# Designing a minibinder against a tRNA (guanine-N7)-methyltransferase

## The starting pose

What is the target? It is a tRNA (guanine-N7)-methyltransferase from Verrucomicrobiota, possibly one domain of it, an enzyme that methylates a guanine in tRNA. No measured affinity stands behind anything below: structures and outcomes alike are computed.

Target sequence: MELELGCGDGSFTLEYALAHPDRNIVALERLLGRISKLDRKAHRAGLKNLRLLRAEAAYVLEYLLPSGLLDAIHVYFPDPWPKKRHHKNRLISDKFPPLAEHLLRESGIVYLRTDNTEYFEQMLEVFNAAEGYETAETPESIKRVVTDFEQEFNEQGIPTCYAAFRKTRG

Starting binder, 71 residues: MKLTKEDVEYAYDFFEEVFGVEVGPKGLLSPENDEELLKIVYSAAKKEFGIEDINNLEQLLKVIDKYEEEQ

In silico complex, binder last:
Amino acid sequence: MELELGCGDGSFTLEYALAHPDRNIVALERLLGRISKLDRKAHRAGLKNLRLLRAEAAYVLEYLLPSGLLDAIHVYFPDPWPKKRHHKNRLISDKFPPLAEHLLRESGIVYLRTDNTEYFEQMLEVFNAAEGYETAETPESIKRVVTDFEQEFNEQGIPTCYAAFRKTRG
Amino acid sequence: MKLTKEDVEYAYDFFEEVFGVEVGPKGLLSPENDEELLKIVYSAAKKEFGIEDINNLEQLLKVIDKYEEEQ
Repeated sequence: MELELGCGDGSFTLEYALAHPDRNIVALERLLGRISKLDRKAHRAGLKNLRLLRAEAAYVLEYLLPSGLLDAIHVYFPDPWPKKRHHKNRLISDKFPPLAEHLLRESGIVYLRTDNTEYFEQMLEVFNAAEGYETAETPESIKRVVTDFEQEFNEQGIPTCYAAFRKTRG
Repeated sequence: MKLTKEDVEYAYDFFEEVFGVEVGPKGLLSPENDEELLKIVYSAAKKEFGIEDINNLEQLLKVIDKYEEEQ
């Protein structure tokens, strides 16, 4: 099972689920308007391998999920909270790697994607400081799935930053 | 016993009611398609009711039936 945190209107989610019918994907989004749009698209596409959860990410991660369930966690374009006083609101903080490690199976992977270079440096620092991870390569099959948001930034000359971290402990 | 789409719907209705989450899309449910996602429901129900033997849909449905009788 693979989890996407903050799927938005689901441009990655939908294309990824279509491309990988043998993978079970859960997409998490708090905002009703966003997840409702993805729900209608997934239903029309007949996607049997995609489920949507409308909930707070912290609640799902800390309370609802069993340990060792996840093959992968996808975190794409999380809110960077650019003002320094708001950095405490960032999803990828020092609390995230231990939480993700608990939920990942052995050799499970966290995939990260952002256009914000300052936040990307924090993501690398946070995971490099955490025990139980090694750097991994992001597969081309994942990089090939480009969101509408990402395409817009790429057309403006803003490249996508990719990182992947594999769990090394069972 | 043969499990149905309606059994999966019943499990998700319980999950939504007890844990305050919404699950979609509802039109594509089946025991086969939802086997992996239902593991989340089993785990949540184990924690909530203190019951260790919730490892499949049949076991969950028994717990839900008991919960519904108490409402």

How does the starting design sit? In the predicted pose, its short strand (Glu22 to Gly24) pairs backbone to backbone with target residues Arg54 and Leu52. On helix 1, Phe15 and Phe19 lie against the target's Leu64. On helix 2, Leu37 covers Met1, Val26 and Arg51, while Ile40 reaches Met1, Leu64, Leu65 and Leu69. Charge pairs frame this greasy middle: binder Glu22 with target Arg54, and binder Asp34 with target Arg51.

Each design below alters the template, meaning the best design so far.

## The edge strand and the first helix

What do isoleucine in place of Val21, isoleucine in place of Val23 and serine in place of Gly24 do together? Val21 touches the target's Ala55 and Tyr59, Val23 only grazes Leu52 and Leu53, and Gly24 pairs with Leu52 through its backbone. The design scores below the template, which stays. Ile21 adds contacts with Leu53 and Leu64, and the Leu52 pairing survives, but binder Phe19 loses its backbone hydrogen bond to Tyr59. Perhaps the added bulk disturbs the neighbouring helix; the three swaps cannot be separated.

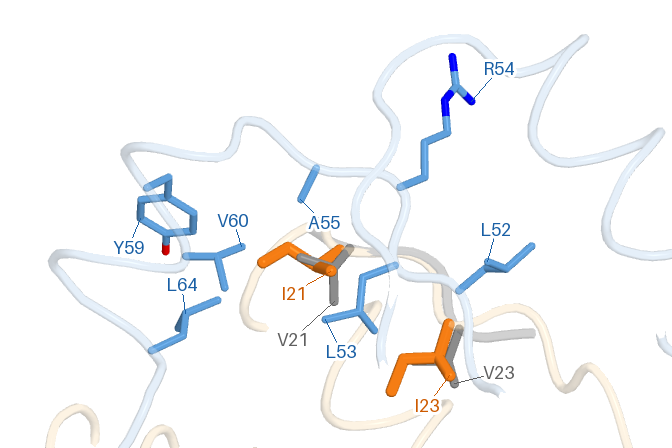
Isoleucine in place of Val21 and Val23, near target residues Leu52, Leu53, Arg54, Ala55, Tyr59, Val60 and Leu64; old side chains are gray, new ones orange, the target's blue. Only one of the repeated predictions is pictured each time, with dashes for its possible hydrogen bonds; the text follows the consensus of the predictions, so the two can differ.

And aspartate in place of Tyr12, alone? This helix 1 tyrosine lightly touches the target's Arg51. The swap is predicted to be damaging, so the template holds. The model no longer settles on a trustworthy pose, so new contacts cannot be read. Aspartate's charge is opposite to arginine's, but it lacks the tyrosine's broad ring, which may matter more here.

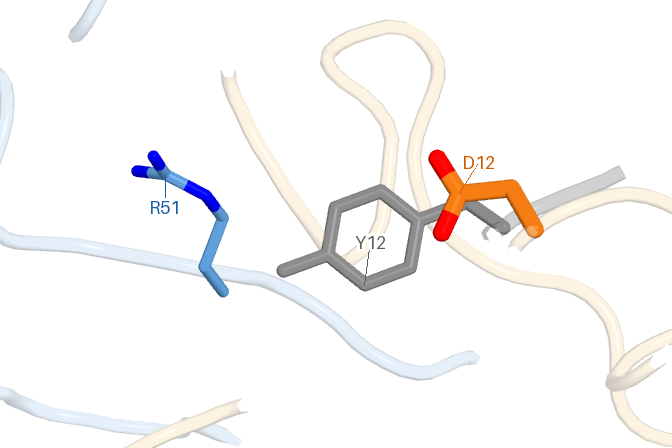
Aspartate in place of Tyr12, beside target residue Arg51.

Can the core take leucine in place of Phe19, aspartate in place of Val23 and isoleucine in place of Leu37? Phe19 packs against the target's Tyr63 and Leu64 and bonds to Tyr59 through its backbone; Val23 skims Leu52 and Leu53; Leu37 covers Met1, Val26 and Arg51. The design scores far below the template, which is kept, and its pose is unreliable. A charged aspartate facing leucines is a plausible culprit, though any of the three could be.

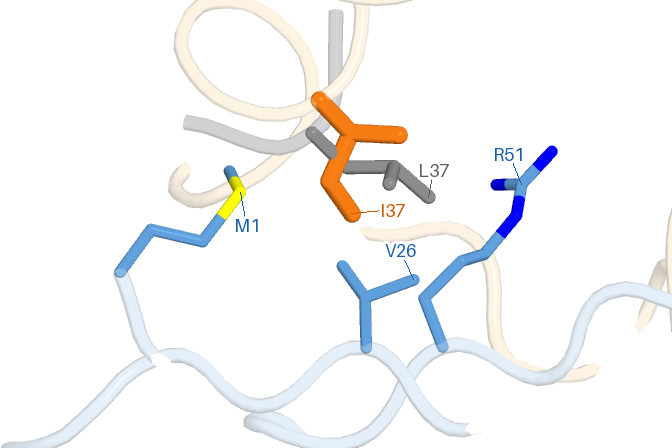
Isoleucine in place of Leu37, with target residues Met1, Val26 and Arg51.

What about glutamine in place of Phe19, isoleucine in place of Val23 and isoleucine in place of Ala44? Here Phe19 and Val23 have the contacts just described, and Ala44, on helix 2, brushes the target's Leu64. Again the score falls far below the template, which remains. No dependable pose emerges. Glutamine is polar and has no ring to offer the oily surface around Leu64, a likely but unisolated cause.

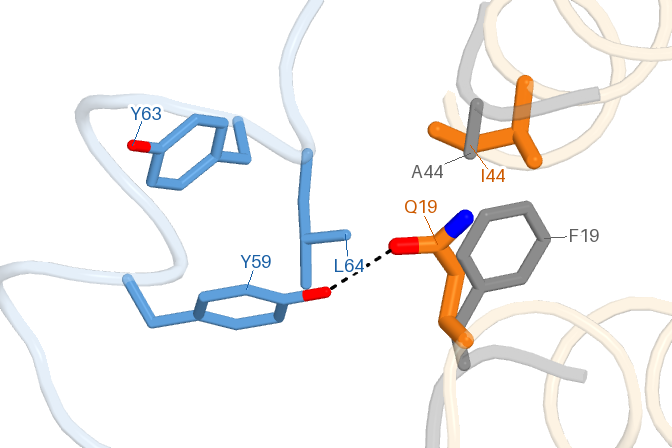
Glutamine in place of Phe19 and isoleucine in place of Ala44, near target residues Tyr59, Tyr63 and Leu64.

## The second helix, the strand and the connecting loop

How do leucine in place of Phe15, alanine in place of Leu37 and arginine in place of Lys39 fare? Phe15 rests on the target's Leu64, Leu37 on Met1, Val26 and Arg51, and Lys39 on Leu69. Together they are predicted to be severely damaging; the template is unchanged. The interface cannot be modelled with confidence. Two of the swaps shrink greasy side chains, which probably leaves the middle underfilled.

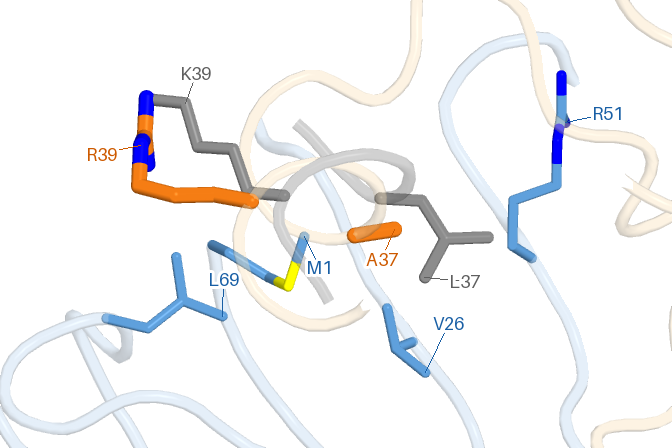
Alanine in place of Leu37 and arginine in place of Lys39, laid onto the earlier design's pose, with target residues Met1, Val26, Arg51 and Leu69.

What if only the strand changes, with threonine in place of Gly24? The glycine has no side chain and meets the target's Leu52 through its backbone. This design scores above the template and replaces it. The Leu52 pairing is intact, while Glu22 loses some packing on Arg54, so the contacts don't explain the gain. Threonine may simply suit an extended strand better than flexible glycine.

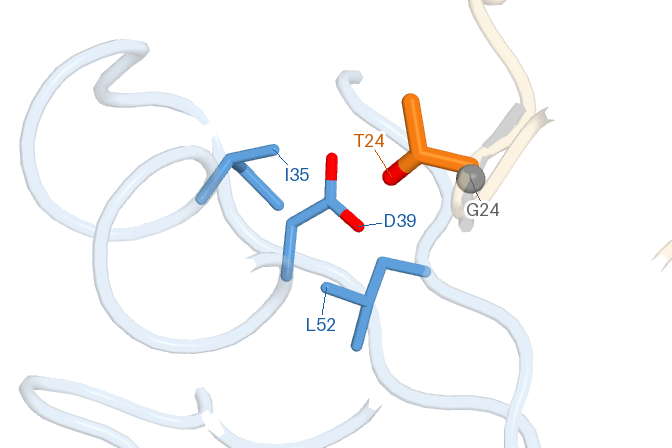
Threonine in place of Gly24, near target residues Ile35, Asp39 and Leu52.

Does the loop need its leucine, or will glutamine in place of Leu28 do? Leu28 packs on the target's His43 and Leu47 and bonds to Arg51 through its backbone. The swap is predicted to be tolerated, scoring about level, and the template is retained. The backbone bond remains, but the packing goes. Perhaps this spot is exposed enough for a polar side chain.

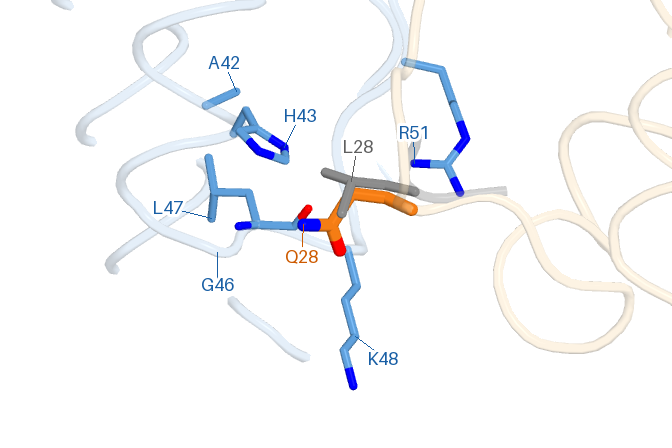
Glutamine in place of Leu28, with target residues Ala42, His43, Gly46, Leu47, Lys48 and Arg51.

What follows from aspartate in place of Glu22, aspartate in place of Thr24 and tryptophan in place of Leu29? Glu22 and Thr24 carry the backbone pairing with the target's Arg54 and Leu52, and Leu29 packs on Arg51. The design lands far below the template, which stands. Its pose cannot be trusted. An acid at position 24 would lie near the target's Asp39, where like charges repel, but the blame is shared among three swaps.

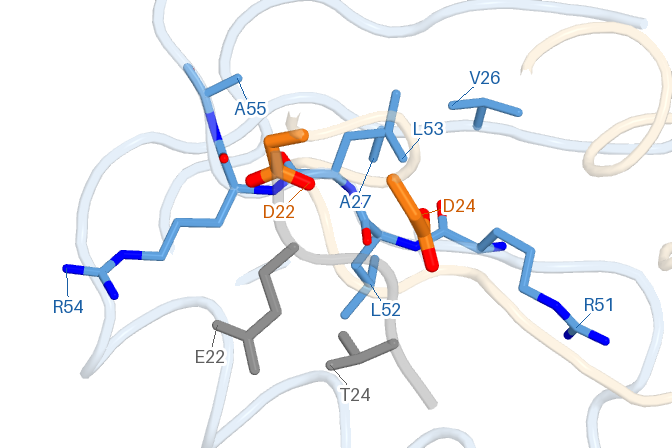
Aspartate in place of Thr24 and Glu22, laid onto the earlier design's pose, near target residues Val26, Ala27, Arg51, Leu52, Leu53, Arg54 and Ala55.

## The face of the second helix

What changes with serine in place of Glu36, phenylalanine in place of Leu37 and leucine in place of Lys39? Glu36 packs on the target's Asn24, Leu37 on Met1, Val26, Arg51 and Leu53, and Lys39 on Leu69. The trio scores far above the template and becomes the new one. Phe37 now also reaches Asn24, Ile25, Asn49 and Leu50, though it leaves Leu53; Ser36 hydrogen-bonds to Asn24, and Leu39 still packs on Leu69. The larger aromatic side chain probably fills the greasy patch better, but the trio arrives together.

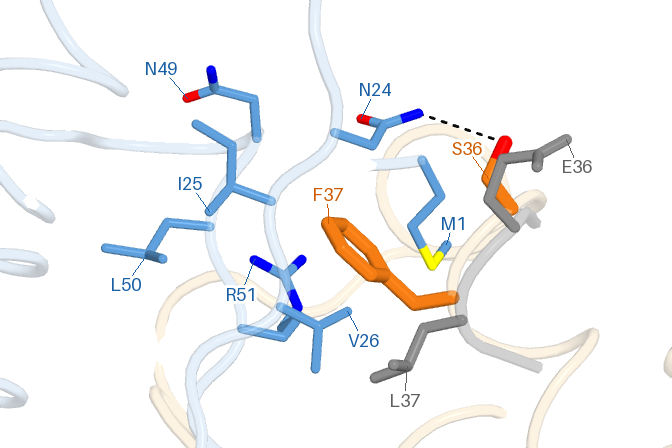
Phenylalanine in place of Leu37 and serine in place of Glu36, among target residues Met1, Asn24, Ile25, Val26, Asn49, Leu50 and Arg51.

Is that serine important, or can glutamate return in place of Ser36? Ser36 hydrogen-bonds to the target's Asn24. The score barely moves, and the template keeps its serine. Glu36 retains the Asn24 bond and adds packing and a side-chain hydrogen bond to the backbone of Met1. Either polar side chain seems able to serve here.

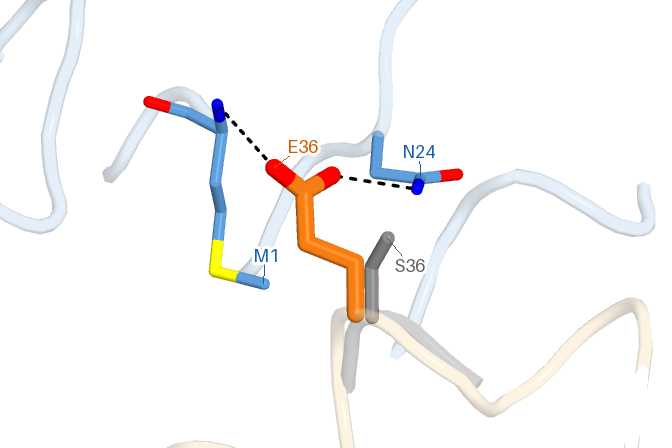
Glutamate in place of Ser36, near target residues Met1 and Asn24.

## Strand, loop and helix side chains

What do leucine in place of Val23, alanine in place of Gly27 and glycine in place of Asn33 bring? Val23 packs on the target's Arg51 and Leu53, Gly27 barely meets His43, and Asn33 packs on Lys48. The design scores below the template, which carries on. Leu23 keeps only Leu53, Ala27 finds no steady partner, and Gly33 bonds to Arg51 through its backbone. Glycine tends to loosen a helix, one possible reason among three swaps.

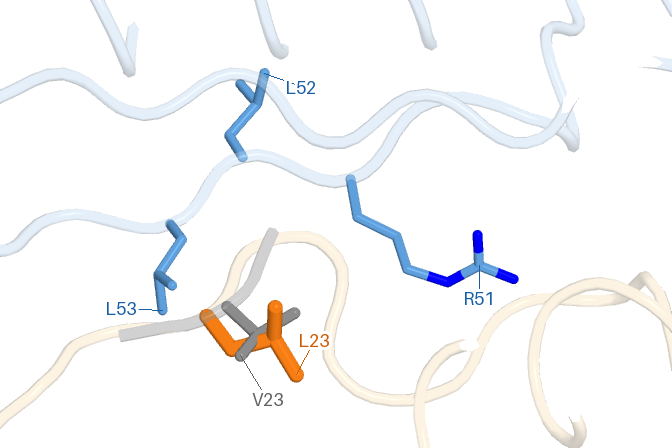
Leucine in place of Val23, with target residues Arg51, Leu52 and Leu53.

And leucine in place of Phe19, asparagine in place of Glu22 and aspartate in place of Asn33? Phe19 packs on the target's Leu64 and bonds to Tyr59 through its backbone, Glu22 pairs with Arg54, and Asn33 packs on Lys48. The combination is predicted to be heavily damaging; the template persists. Leu19 only grazes Tyr59 and Leu64, while Asn22 keeps its backbone pairing and Asp33 its packing. The missing aromatic ring is a reasonable suspect, as is the charge lost opposite Arg54.

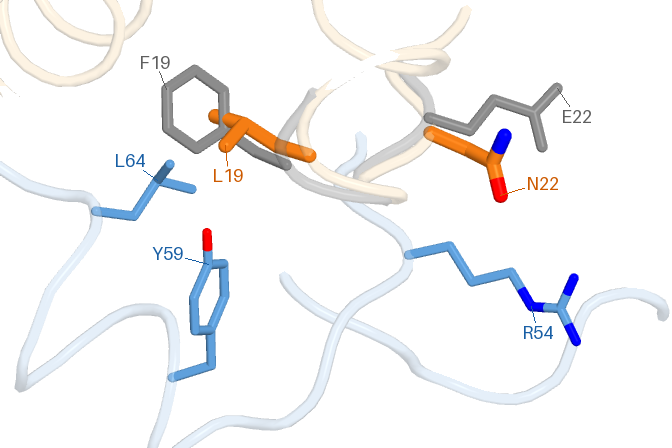
Asparagine in place of Glu22 and leucine in place of Phe19, near target residues Arg54, Tyr59 and Leu64.

Would valine in place of Thr24 do the same job? Thr24 packs on the target's Asp39 and pairs with Leu52. Valine, nearly the same size, scores below the template, which remains. Its listed contacts are identical, so they don't explain the loss. Losing the hydroxyl beside charged Asp39 may matter.

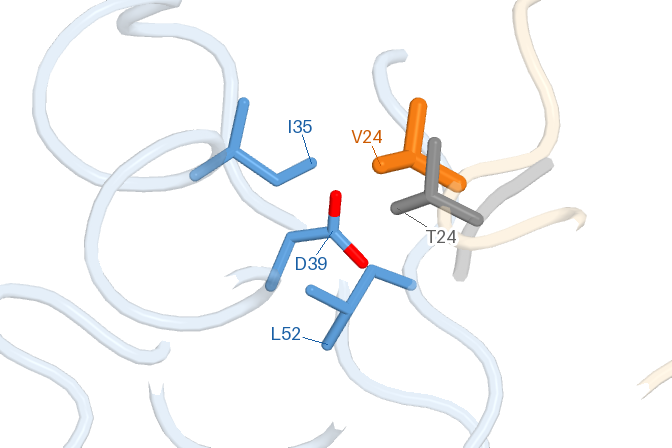
Valine in place of Thr24, near target residues Ile35, Asp39 and Leu52.

What happens with glycine in place of Val23, valine in place of Leu28 and isoleucine in place of Phe37? Val23 packs on the target's Arg51 and Leu53; Leu28 on His43, Gly46 and Leu47, with a backbone bond to Arg51; Phe37 spans Met1, Asn24, Ile25, Val26, Asn49, Leu50 and Arg51. The score drops far below the template, which is not replaced. The model finds no reliable placement. Isoleucine cannot fill the space of an aromatic ring, a likely contributor.

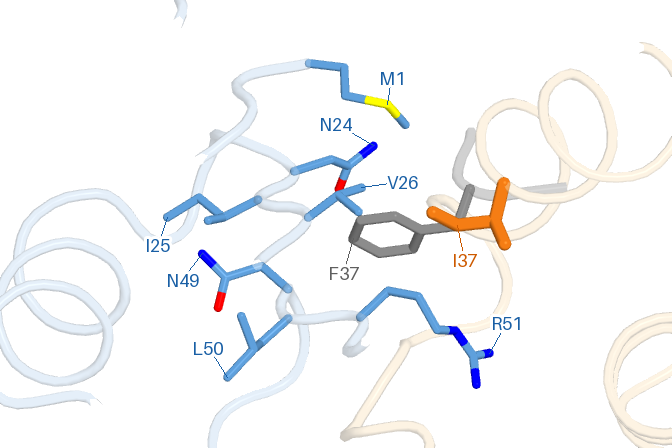
Isoleucine in place of Phe37, among target residues Met1, Asn24, Ile25, Val26, Asn49, Leu50 and Arg51.

Can isoleucine in place of Phe15, arginine in place of Val23 and methionine in place of Leu39 work? Phe15 lightly touches the target's Leu64, Val23 packs on Arg51 and Leu53, and Leu39 on Leu69. This design too scores far below the template, which is kept. Its binding pose is uncertain. Arg23 would put a positive charge near the target's own Arg51, a probable but unproven problem.

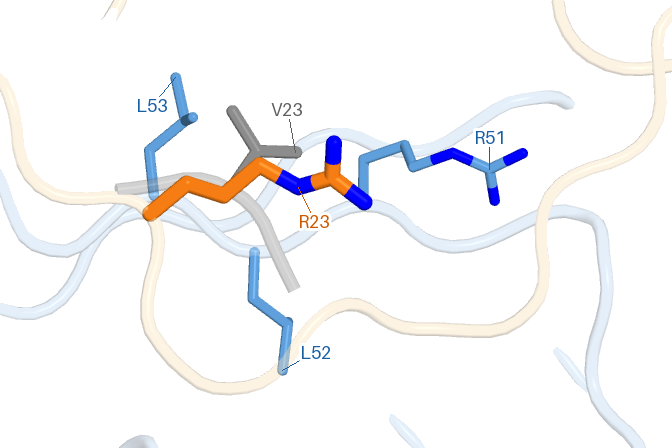
Arginine in place of Val23, with target residues Arg51, Leu52 and Leu53.

On this newer template, how does glutamine in place of Leu28 behave? The leucine packs on the target's His43, Gly46 and Leu47 and bonds to Arg51 through its backbone. The swap is again predicted to be tolerated, with no real change, and the template stays. Gln28 makes only faint contact with His43, Leu47, Lys48 and Arg51, which suggests that the leucine's packing contributes little.

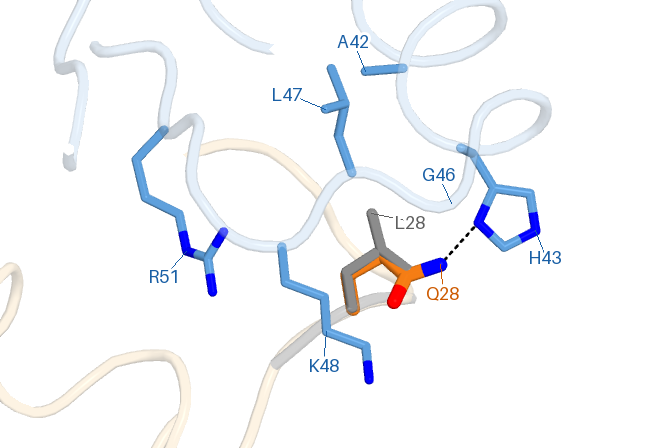
Glutamine in place of Leu28 on the newer template, near target residues Ala42, His43, Gly46, Leu47, Lys48 and Arg51.

What if glutamine in place of Leu28 and glutamate in place of Ser36 are joined by methionine in place of Asn33? Leu28 and Ser36 have the contacts already described, and Asn33 packs on the target's Lys48. The combination is predicted to be advantageous and becomes the template. Met33 packs on Asn24, Asn49 and Arg51, Glu36 regains Met1, and Tyr12 now packs on and hydrogen-bonds to Arg51. Since the other two swaps alone change little, the long, greasy methionine is the likeliest source, unless the three cooperate.

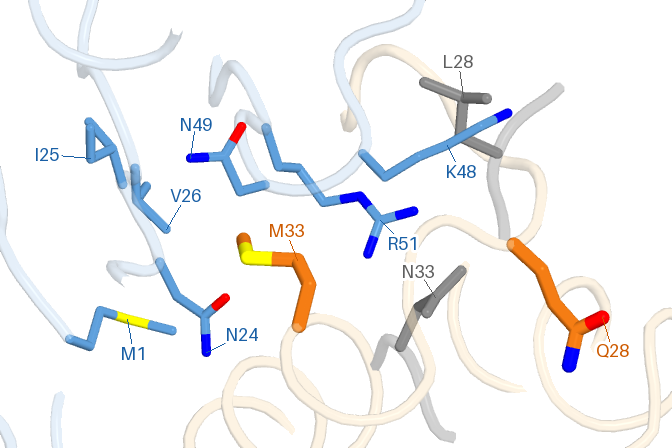
Methionine in place of Asn33 and glutamine in place of Leu28, with the old binder laid onto the new pose, near target residues Met1, Asn24, Ile25, Val26, Lys48, Asn49 and Arg51.

Does the strand still need its side chain, or will glycine in place of Thr24 serve? Thr24 packs on the target's Ile35 and Asp39 and pairs with Leu52. The design scores below the template, which stands. The backbone pairing holds, but the contacts with Ile35 and Asp39 vanish, a plausible reason for the loss.

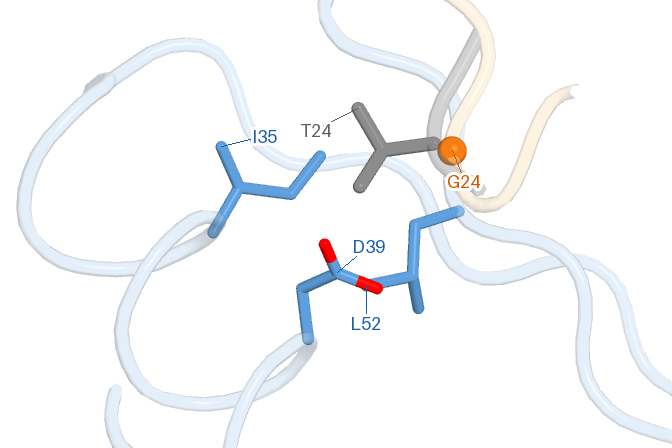
Glycine in place of Thr24, near target residues Ile35, Asp39 and Leu52.

## What this target wants from a binder

Which design is best overall? It is the one with Thr24, Gln28, Met33, Phe37 and Leu39, its Glu36 restored, and it scores far above the start.

Final sequence: MKLTKEDVEYAYDFFEEVFGVEVTPKGQLSPEMDEEFLLIVYSAAKKEFGIEDINNLEQLLKVIDKYEEEQ

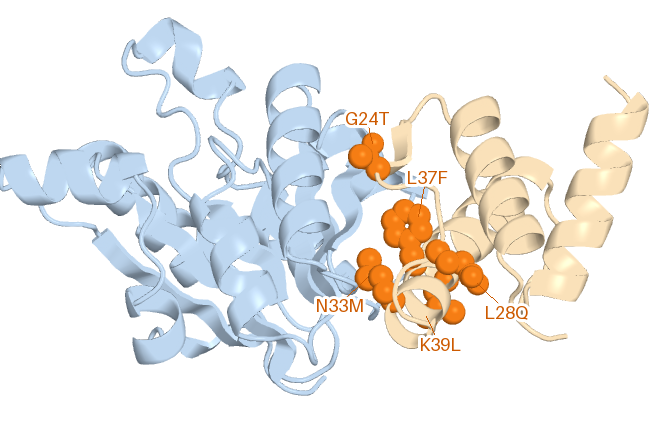
The whole final complex, target pale blue and binder pale orange, with side chains that differ from the start as orange spheres.

What do the predictions favor? Above all, a large greasy side chain at position 37, over Met1, Val26 and Arg51: phenylalanine arrives with the biggest gain, while isoleucine and alanine appear only in designs that fail badly, always with other swaps. Leucine at 39, facing Leu69, shares in that gain without being isolated.

Position 24 gives the clearest lesson: threonine outscores both glycine and valine in single swaps, so a small side chain with a hydroxyl is favored on the strand. Tyr12 is worth keeping near Arg51, since aspartate alone does harm. Methionine at 33 looks helpful.

Where is there freedom? Position 28 accepts leucine or glutamine, and 36 accepts glutamate or serine.

What is best avoided? Replacements for Phe15, Phe19, Glu22 and Val23 occur only in losing combinations, so keeping aromatics on helix 1, an acid opposite Arg54 and valine in the strand is the cautious choice, not a proven rule. Acids near Asp39 and extra positive charge near Arg51 look risky on simple charge grounds. Asp34, which forms a salt bridge with Arg51, is never varied, so its importance remains untested.